# Reshaping a minibinder for a pseudaminic acid biosynthesis N-acetyl transferase

A phenylalanine on a helix offers its aromatic ring beside a run of largely hydrophobic strand residues, with several histidines elsewhere in the site. This surface belongs to the target, a pseudaminic acid biosynthesis N-acetyl transferase from Pseudomonadota.

Target sequence: MVKDDLESMLSWRNHPEVKRFMLTQHEITPEEHRAWFEESSKDQSKALLVIEEHGIPIGTVHFTGVKENGTAEWSFHSAPHSPKGTGYKICTSALQFAFRNLSVNKVSSRVLAFNTASLKLHHRLGFKDEGILREHQLFGNAHIDIYCLGILMGEWLEQQAAQQE

Starting minibinder, 89 residues: QNNPYVKLPGGITVMKFNPKRSVLSEDVAREFAKNAKSPEEAFQRFRRRAFAVIAILLASGDEELAEELFESFEEHEDDYREQFRRVMQ

Backbone model:
Amino acid sequence: MVKDDLESMLSWRNHPEVKRFMLTQHEITPEEHRAWFEESSKDQSKALLVIEEHGIPIGTVHFTGVKENGTAEWSFHSAPHSPKGTGYKICTSALQFAFRNLSVNKVSSRVLAFNTASLKLHHRLGFKDEGILREHQLFGNAHIDIYCLGILMGEWLEQQAAQQE
Amino acid sequence: QNNPYVKLPGGITVMKFNPKRSVLSEDVAREFAKNAKSPEEAFQRFRRRAFAVIAILLASGDEELAEELFESFEEHEDDYREQFRRVMQ
Repeated sequence: MVKDDLESMLSWRNHPEVKRFMLTQHEITPEEHRAWFEESSKDQSKALLVIEEHGIPIGTVHFTGVKENGTAEWSFHSAPHSPKGTGYKICTSALQFAFRNLSVNKVSSRVLAFNTASLKLHHRLGFKDEGILREHQLFGNAHIDIYCLGILMGEWLEQQAAQQE
Repeated sequence: QNNPYVKLPGGITVMKFNPKRSVLSEDVAREFAKNAKSPEEAFQRFRRRAFAVIAILLASGDEELAEELFESFEEHEDDYREQFRRVMQ
């Protein structure tokens, strides 16, 4: 790992909330921390993925509602200052994992209407429009529509097979 | 199918992260150890990756998960070091 990549990944050290955590890390009793840790680790309906490129974390993907042969909803985030195209790498890798390793039938997404970049990315990935939740999210002083999208395992696999041709 | 670590083309790796375990899965621990010359080097590689995930979570606004991950890592640091010693002996 080159120094610049390491410093980019560790820039959070100056974040006020992270420094607070470091200063107070010994205030919770071991028993309280152990119980909290065990309870959180039993939640099988969630999956957190870290996507790396050549050993460097480039983003995360969070799935909720994970169940074999079911529908999982996703959200994803690129590392700060990522090159153009990083979102596509993150998402294609996460879909591969969801359909092959989490064994879900469908991945769904909810996208705020003003997030045109995310909508374009979802359509590029082969997601299909499934509806609009009108004025569903309060954002500041405005109610924002949410676009609902989904992609099925069969649709994803067919797209991957076609791309190999 | 319980493989938490999947390699894909183009140097891409996908890891299903479990922030709550005091002990890494054997497969994940061996993967970090495979590219290291000592248990401490393996631990330091694992630590750097964990802190990178924390940084990404903070940048995306997932502060509760980031705090949970940081605290879990700090509590179990010695357990992780011992696991790397075991898999590398």

Every structure and binding effect here is a computational prediction, with no experimental measurement behind it. Each trial is compared with the parent sequence, meaning the best design so far, and all substitutions are in the binder.

## Trial 1: Ser72→Arg

Ser72→Arg, in helix 3, ranks worse than the starting design and is discarded. A small hydroxyl side chain becomes a long, positive one, but neither binder can be placed reliably on the target, so contacts cannot explain the result.

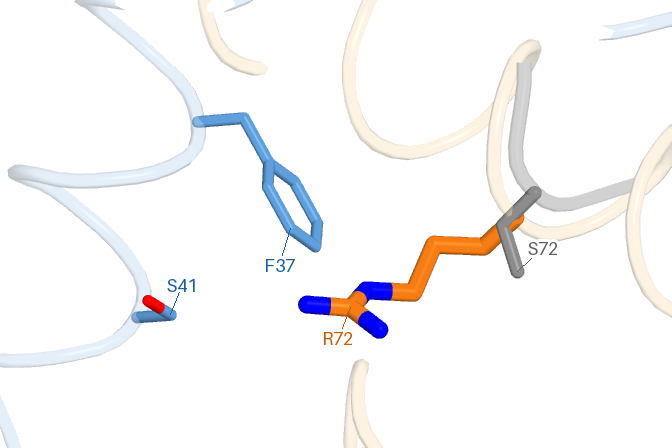
Ser72→Arg near target Phe37 and Ser41, with the old binder overlaid on the new pose, the old side chain gray, the new one orange and target residues blue. Dashes in these pictures mark polar contacts in a single prediction; the discussion ignores those that don't recur across predictions.

## Trial 2: Arg48→Ala + Leu65→Ile

Arg48→Ala + Leu65→Ile leaves predicted affinity about the same. The first substitution removes a positive charge from helix 2, and the second moves a hydrophobic branch closer to the backbone of helix 3. The binding mode remains uncertain, and neither is kept.

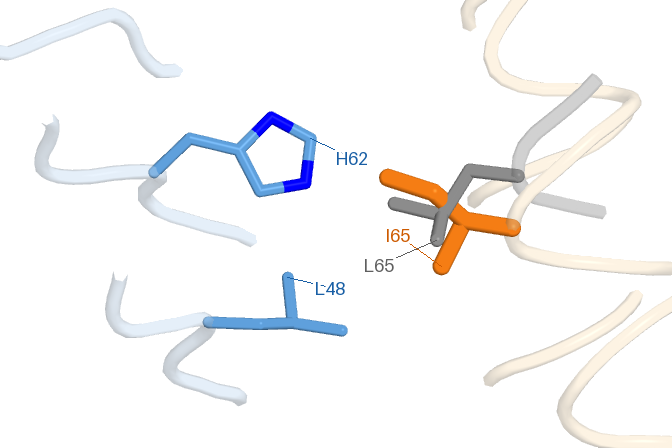
Leu65→Ile with target Leu48 and His62.

## Trial 3: Glu71→Leu

Glu71→Leu is computed to be roughly neutral. Exchanging an acid for a hydrophobic side chain on helix 3 still gives no dependable picture of the complex. The starting design remains the parent sequence.

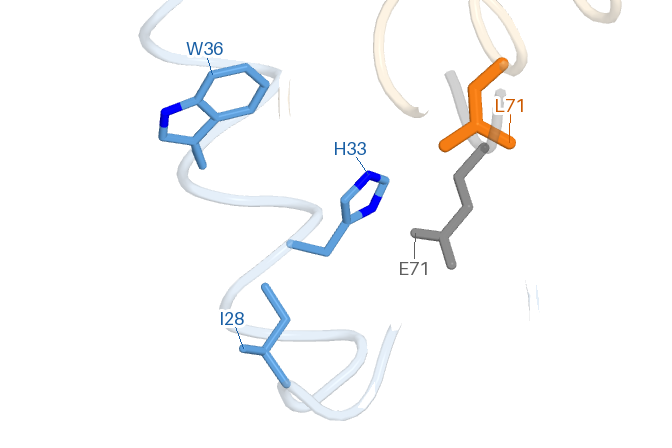
Glu71→Leu with target Ile28, His33 and Trp36.

## Trial 4: Val53→Leu + Asp62→Leu

Val53→Leu + Asp62→Leu ranks about level with the parent sequence. Contacts can now be assigned: binder Leu53, in helix 2, rests against target Val50, while binder Leu62, in a loop, meets target His33 and His62. Plausible packing does not by itself guarantee a better ranking, and the pair is set aside.

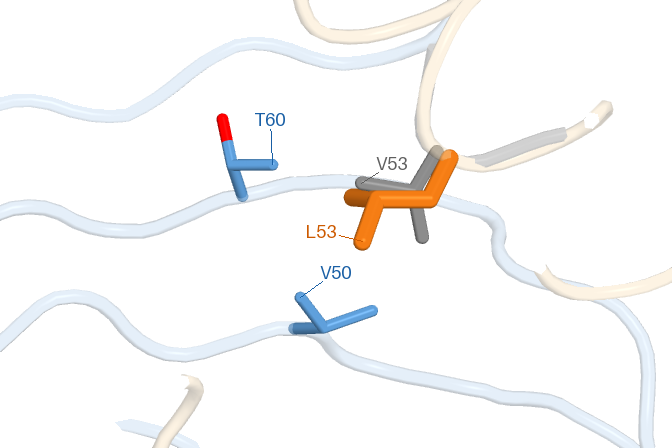
Val53→Leu with target Val50 and Thr60, the old binder overlaid on the new pose.

## Trial 5: Val53→Ala + Ala55→Glu

Val53→Ala + Ala55→Glu, both in helix 2, gives a better predicted binder. Where the parent sequence has no reliable placement, binder Ala53 now grazes target Val50 and Thr60, and binder Glu55 lies against target Leu6.

A smaller residue at position 53 may let the helix approach the target's strands, and glutamate's methylene groups can pack against a leucine. Neither substitution is tested alone, so the gain belongs to the pair, and both are carried forward.

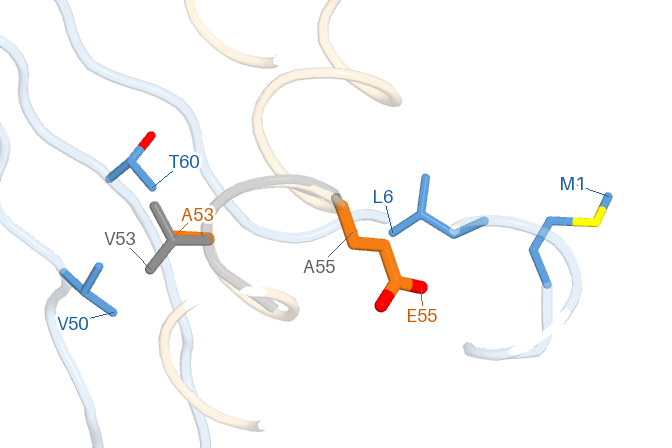
Val53→Ala + Ala55→Glu with target Met1, Leu6, Val50 and Thr60, the old binder overlaid on the new pose.

## Trial 6: Glu55→Met + Glu67→His

With Glu55→Met + Glu67→His, predicted affinity is essentially unchanged. Binder position 55 leaves target Leu6 for Trp12 and Val18. In helix 3, binder position 67 trades a faint contact with target Arg13 for packing against target Phe21 and Ile28.

The binder moves, bringing its Lys20, Phe51 and Ala52 against target Ser41, Met22 and Trp12, respectively, while its Lys16 loses a hydrogen bond to target Gln44. The rearrangement brings no net benefit and is not adopted.

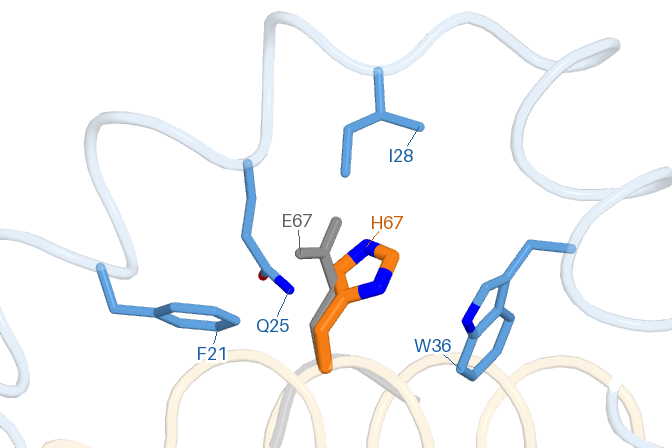
Glu67→His with target Phe21, Gln25, Ile28 and Trp36, the old binder overlaid on the new pose.

## Trial 7: Lys16→Ala

Lys16→Ala, in strand 2, is computed to be favorable. The lysine hydrogen-bonds to target Gln44 and lies along target Ala47, Leu49, Phe97 and Leu102, whereas alanine keeps only Leu49 and Phe97. As the binder resettles, its Asn18 hydrogen-bonds to the backbone of target Asp43, its Glu68 forms a salt bridge with target Lys46, and its Glu75 meets target Phe37.

This mostly nonpolar patch probably accommodates a methyl group more easily than a long, charged chain, even at the price of a hydrogen bond. Ala16 joins the parent sequence.

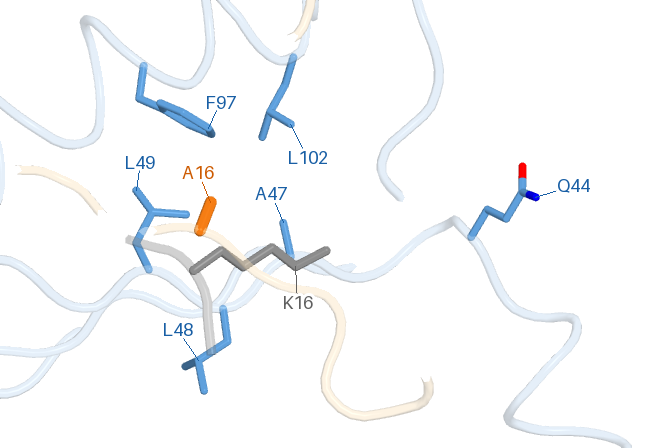
Lys16→Ala with target Gln44, Ala47, Leu48, Leu49, Phe97 and Leu102.

## Trial 8: Pro4→Gly

Predicted affinity is far higher with Pro4→Gly. This loop position only brushes target Phe97 before and after, so its own contacts do not explain the gain.

The binder shifts, however. Its Asn18 now packs against target Lys46 and hydrogen-bonds to that residue's backbone, and its Leu57 reaches target Thr60. Binder Thr13 loses a hydrogen bond to target Glu52, and binder Val14 and Lys20 leave target Ile51 and Ser40, respectively. Proline restricts the backbone while glycine frees it, which may let the neighboring strands seat differently. Gly4 is retained.

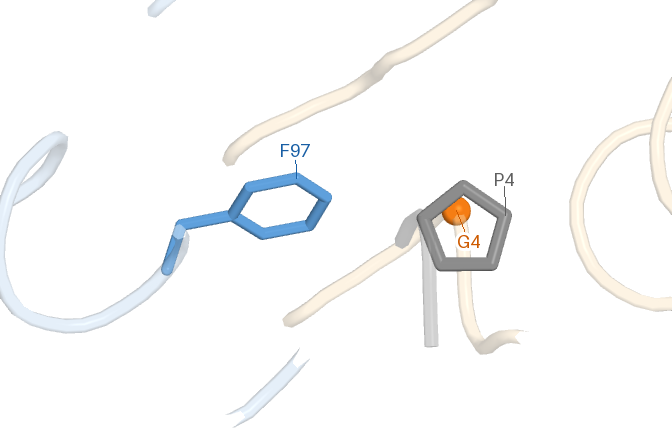
Pro4→Gly with target Phe97, the old binder overlaid on the new pose.

## Trial 9: Ser60→Ala

Ser60→Ala, in helix 2, ranks about the same as the parent sequence. Both small side chains sit against target His77, suggesting that the hydroxyl contributes little. Serine stays.

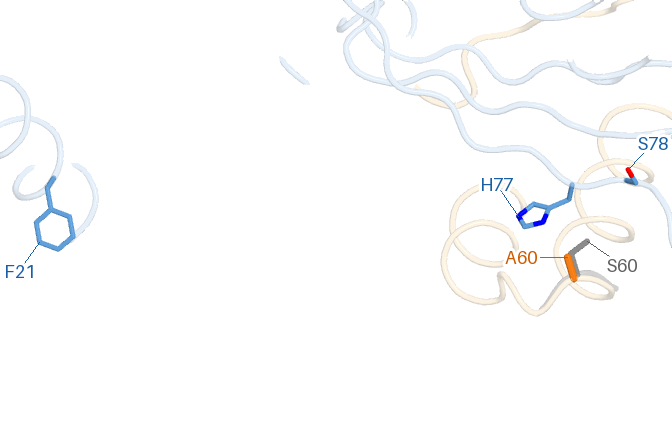
Ser60→Ala with target Phe21, His77 and Ser78.

## Trial 10: Leu65→Ile + Glu68→Val

Leu65→Ile + Glu68→Val, both in helix 3, makes a far poorer predicted binder. Binder position 65 keeps target His62 and adds Leu48. Binder Glu68 has no persistent partner in the current parent sequence, while valine there meets target Trp36 and Phe37.

Elsewhere, the displaced binder gains hydrogen bonds from its Thr13 to target Glu52 and from its Arg49 to the backbone of target Gly55, and its Val14 returns to target Ile51. It loses the hydrogen bonds from its Gly10 to target His54 and its Asn18 to target Lys46, and its Ala16 leaves target Leu49. The new hydrophobic packing may draw the binder out of a better arrangement. Both substitutions are dropped.

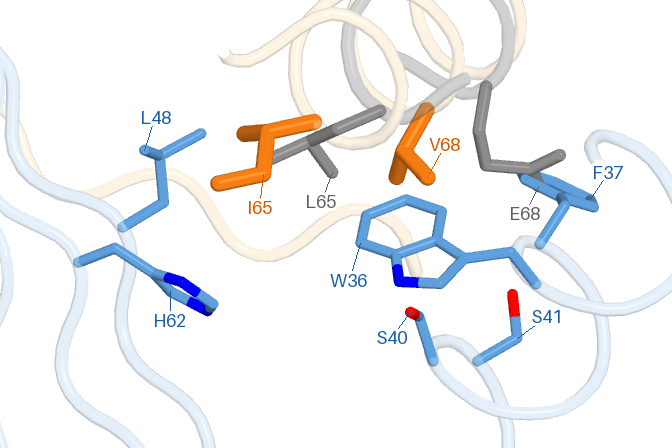
Leu65→Ile + Glu68→Val with target Trp36, Phe37, Leu48 and His62.

## Trial 11: Ile56→Leu + Leu65→Phe

Ile56→Leu + Leu65→Phe is computed to be strongly unfavorable. In helix 2, binder Ile56 nestles among target Gly59, Thr60, His77 and Ala79, and leucine keeps all but His77. Binder Phe65 retains target His62 and adds Lys46.

The binder repositions so that its Val14, Leu57 and Asp62 meet target Ile51, Leu48 and His62, respectively, while its Ala16, Asn18 and Ala52 lose their packing against target Leu49, Lys46 and Pro57. Altered branching at position 56, added bulk at 65, or both could be responsible. Neither is kept.

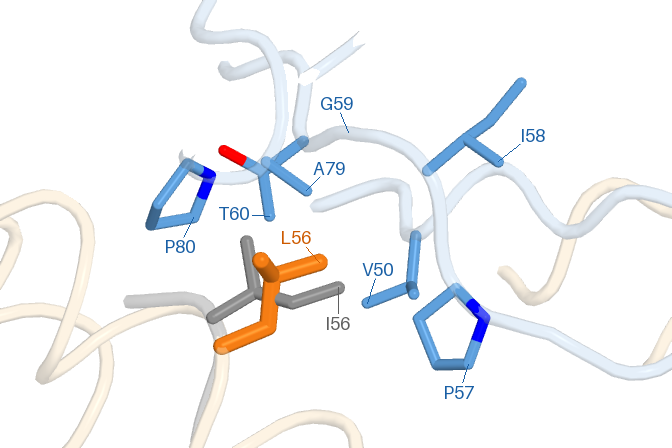
Ile56→Leu with target residues including Gly59, Thr60 and Ala79, the old binder overlaid on the new pose.

## Trial 12: Glu64→Thr

Glu64→Thr yields a comparable predicted binder. Neither residue at this helix 3 position has a lasting target contact, which may explain the indifference. A shift brings binder Arg49 against target Val50, but the parent sequence stands.

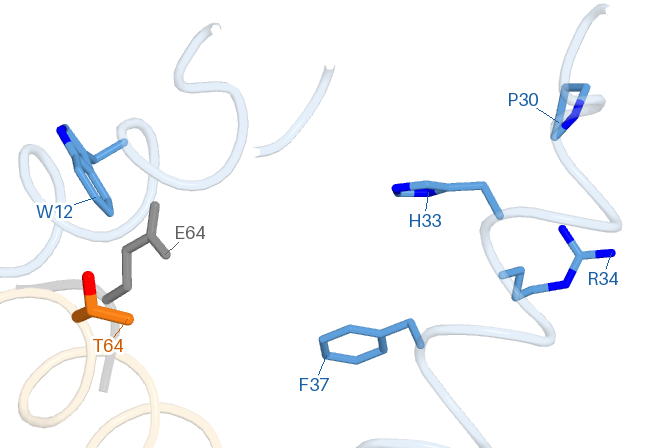
Glu64→Thr with target Trp12, Pro30, His33, Arg34 and Phe37.

## Trial 13: Met15→Phe + Ala16→Ile

Met15→Phe + Ala16→Ile, both in strand 2, ranks far worse. Binder Phe15 preserves the backbone hydrogen bond with target Val50 but loses methionine's packing against it. Binder Ile16 touches target Leu49 and Phe97, as alanine does.

In the altered pose, binder Val14, Phe17 and Glu55 gain target Ile51, Val50 and His15, respectively. Binder Gly10 loses its hydrogen bond to target His54, and binder Asn18 loses both its hydrogen bond and its packing with target Lys46. Extra bulk plausibly disturbs the seating of the strand, though neither substitution can be blamed alone. The pair is rejected.

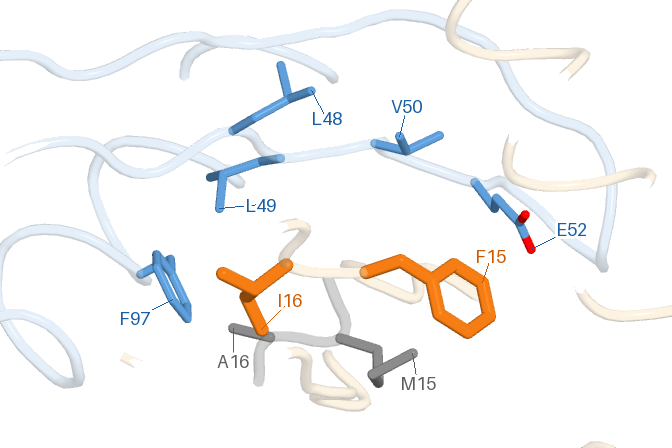
Met15→Phe + Ala16→Ile with target Leu48, Leu49, Val50, Glu52 and Phe97.

## Trial 14: Ala59→Asn

Ala59→Asn, in helix 2, makes no appreciable difference to predicted affinity. Either side chain rests on target Pro80. Binder Arg49 gains packing against target Val50 and a hydrogen bond to its backbone, without evident benefit, so alanine remains.

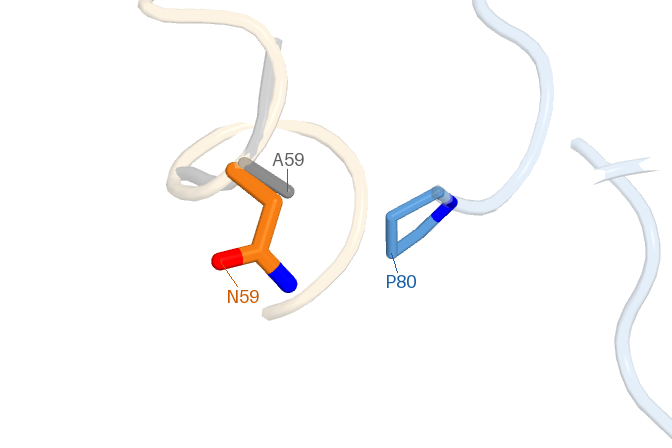
Ala59→Asn with target Pro80, the old binder overlaid on the new pose.

## Trial 15: Ile56→Trp + Gly61→Phe

With Ile56→Trp + Gly61→Phe, predicted affinity is far lower. Tryptophan keeps target Gly59, Thr60 and Ala79 and spreads onto Pro57 and Ile58, but loses His77. Binder loop position 61, previously without a stable partner, reaches target Phe21.

The binder slides, placing its Leu8, Val14 and Pro19 against target Gln96, Ile51 and Leu48, respectively. Its Gly10 and Asn18 lose their hydrogen bonds to target His54 and Lys46, and its Ala16 leaves target Leu49. The large rings may fit only by displacing the rest of the interface, and neither is retained.

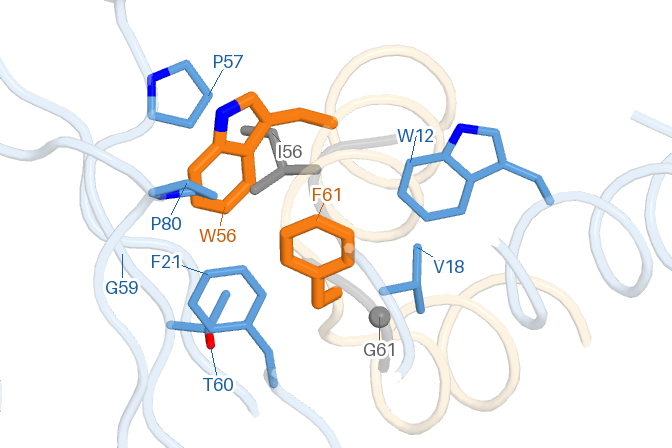
Ile56→Trp + Gly61→Phe with target residues including Phe21, Pro57, Gly59 and Thr60, the old binder overlaid on the new pose.

## Trial 16: Ile56→Tyr

Ile56→Tyr ranks far worse and is discarded. Isoleucine's packing against target Gly59, Thr60, His77 and Ala79 gives way to a complex too uncertain to interpret. This trial isolates position 56 and, together with the leucine and tryptophan variants, suggests that the patch prefers isoleucine's compact, beta-branched shape.

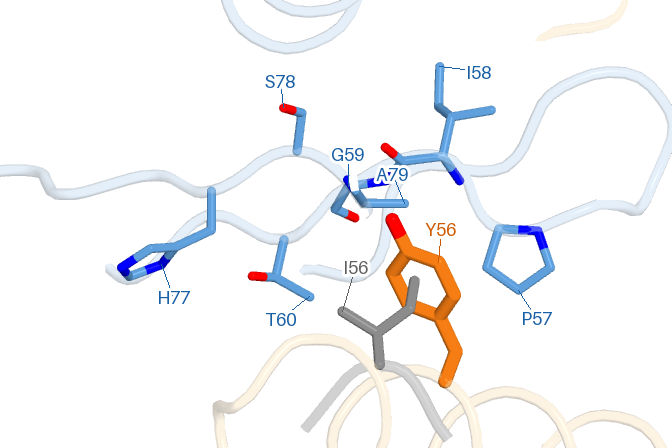
Ile56→Tyr with target residues including Gly59, Thr60, His77 and Ala79.

## The final design: Pro4→Gly + Lys16→Ala + Val53→Ala + Ala55→Glu

The best design overall comes from trial 8. It ranks far better than the start and has a confidently predicted interface.

Final sequence: QNNGYVKLPGGITVMAFNPKRSVLSEDVAREFAKNAKSPEEAFQRFRRRAFAAIEILLASGDEELAEELFESFEEHEDDYREQFRRVMQ

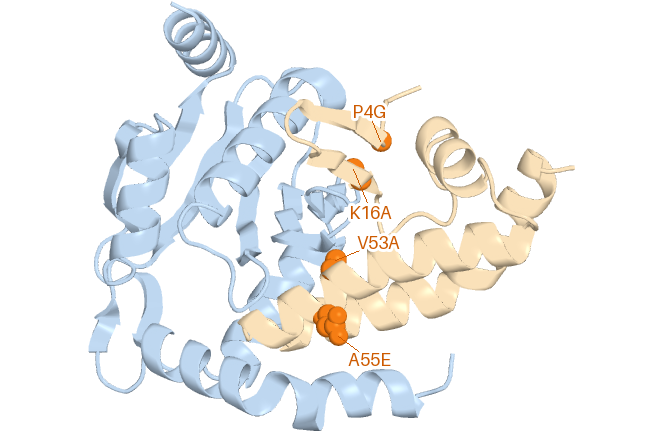
The final complex, with the target pale blue, the binder pale orange and side chains that differ from the start as orange spheres.

## What this target wants from a binder

The predictions favor a binder strand paired with the target's strand. Binder Gly11, Thr13, Met15 and Phe17 form backbone hydrogen bonds with target His54, Glu52, Val50 and Leu48, respectively. At one end binder Gly10 bonds to target His54, and at the other binder Asn18 bonds to the backbone of target Gln44 and Lys46. Modest nonpolar side chains, binder Val6, Val14 and Ala16, cover target Phe97, with alanine preferred to lysine at position 16.

The helices supply further packing. Binder position 56 favors isoleucine, joined at target His77 by binder Leu57 and a small residue at 60. Binder Leu65 and Leu69 cover target His62 and Leu48, and binder Arg49 forms a salt bridge with target Glu52. Outside the main contacts, the predictions favor binder Gly4 and the pairing of Ala53 with Glu55.

They disfavor tyrosine and probably other large rings at binder position 56, enlarging 15 and 16 together, and new hydrophobic contacts that come at the expense of the strand's seating.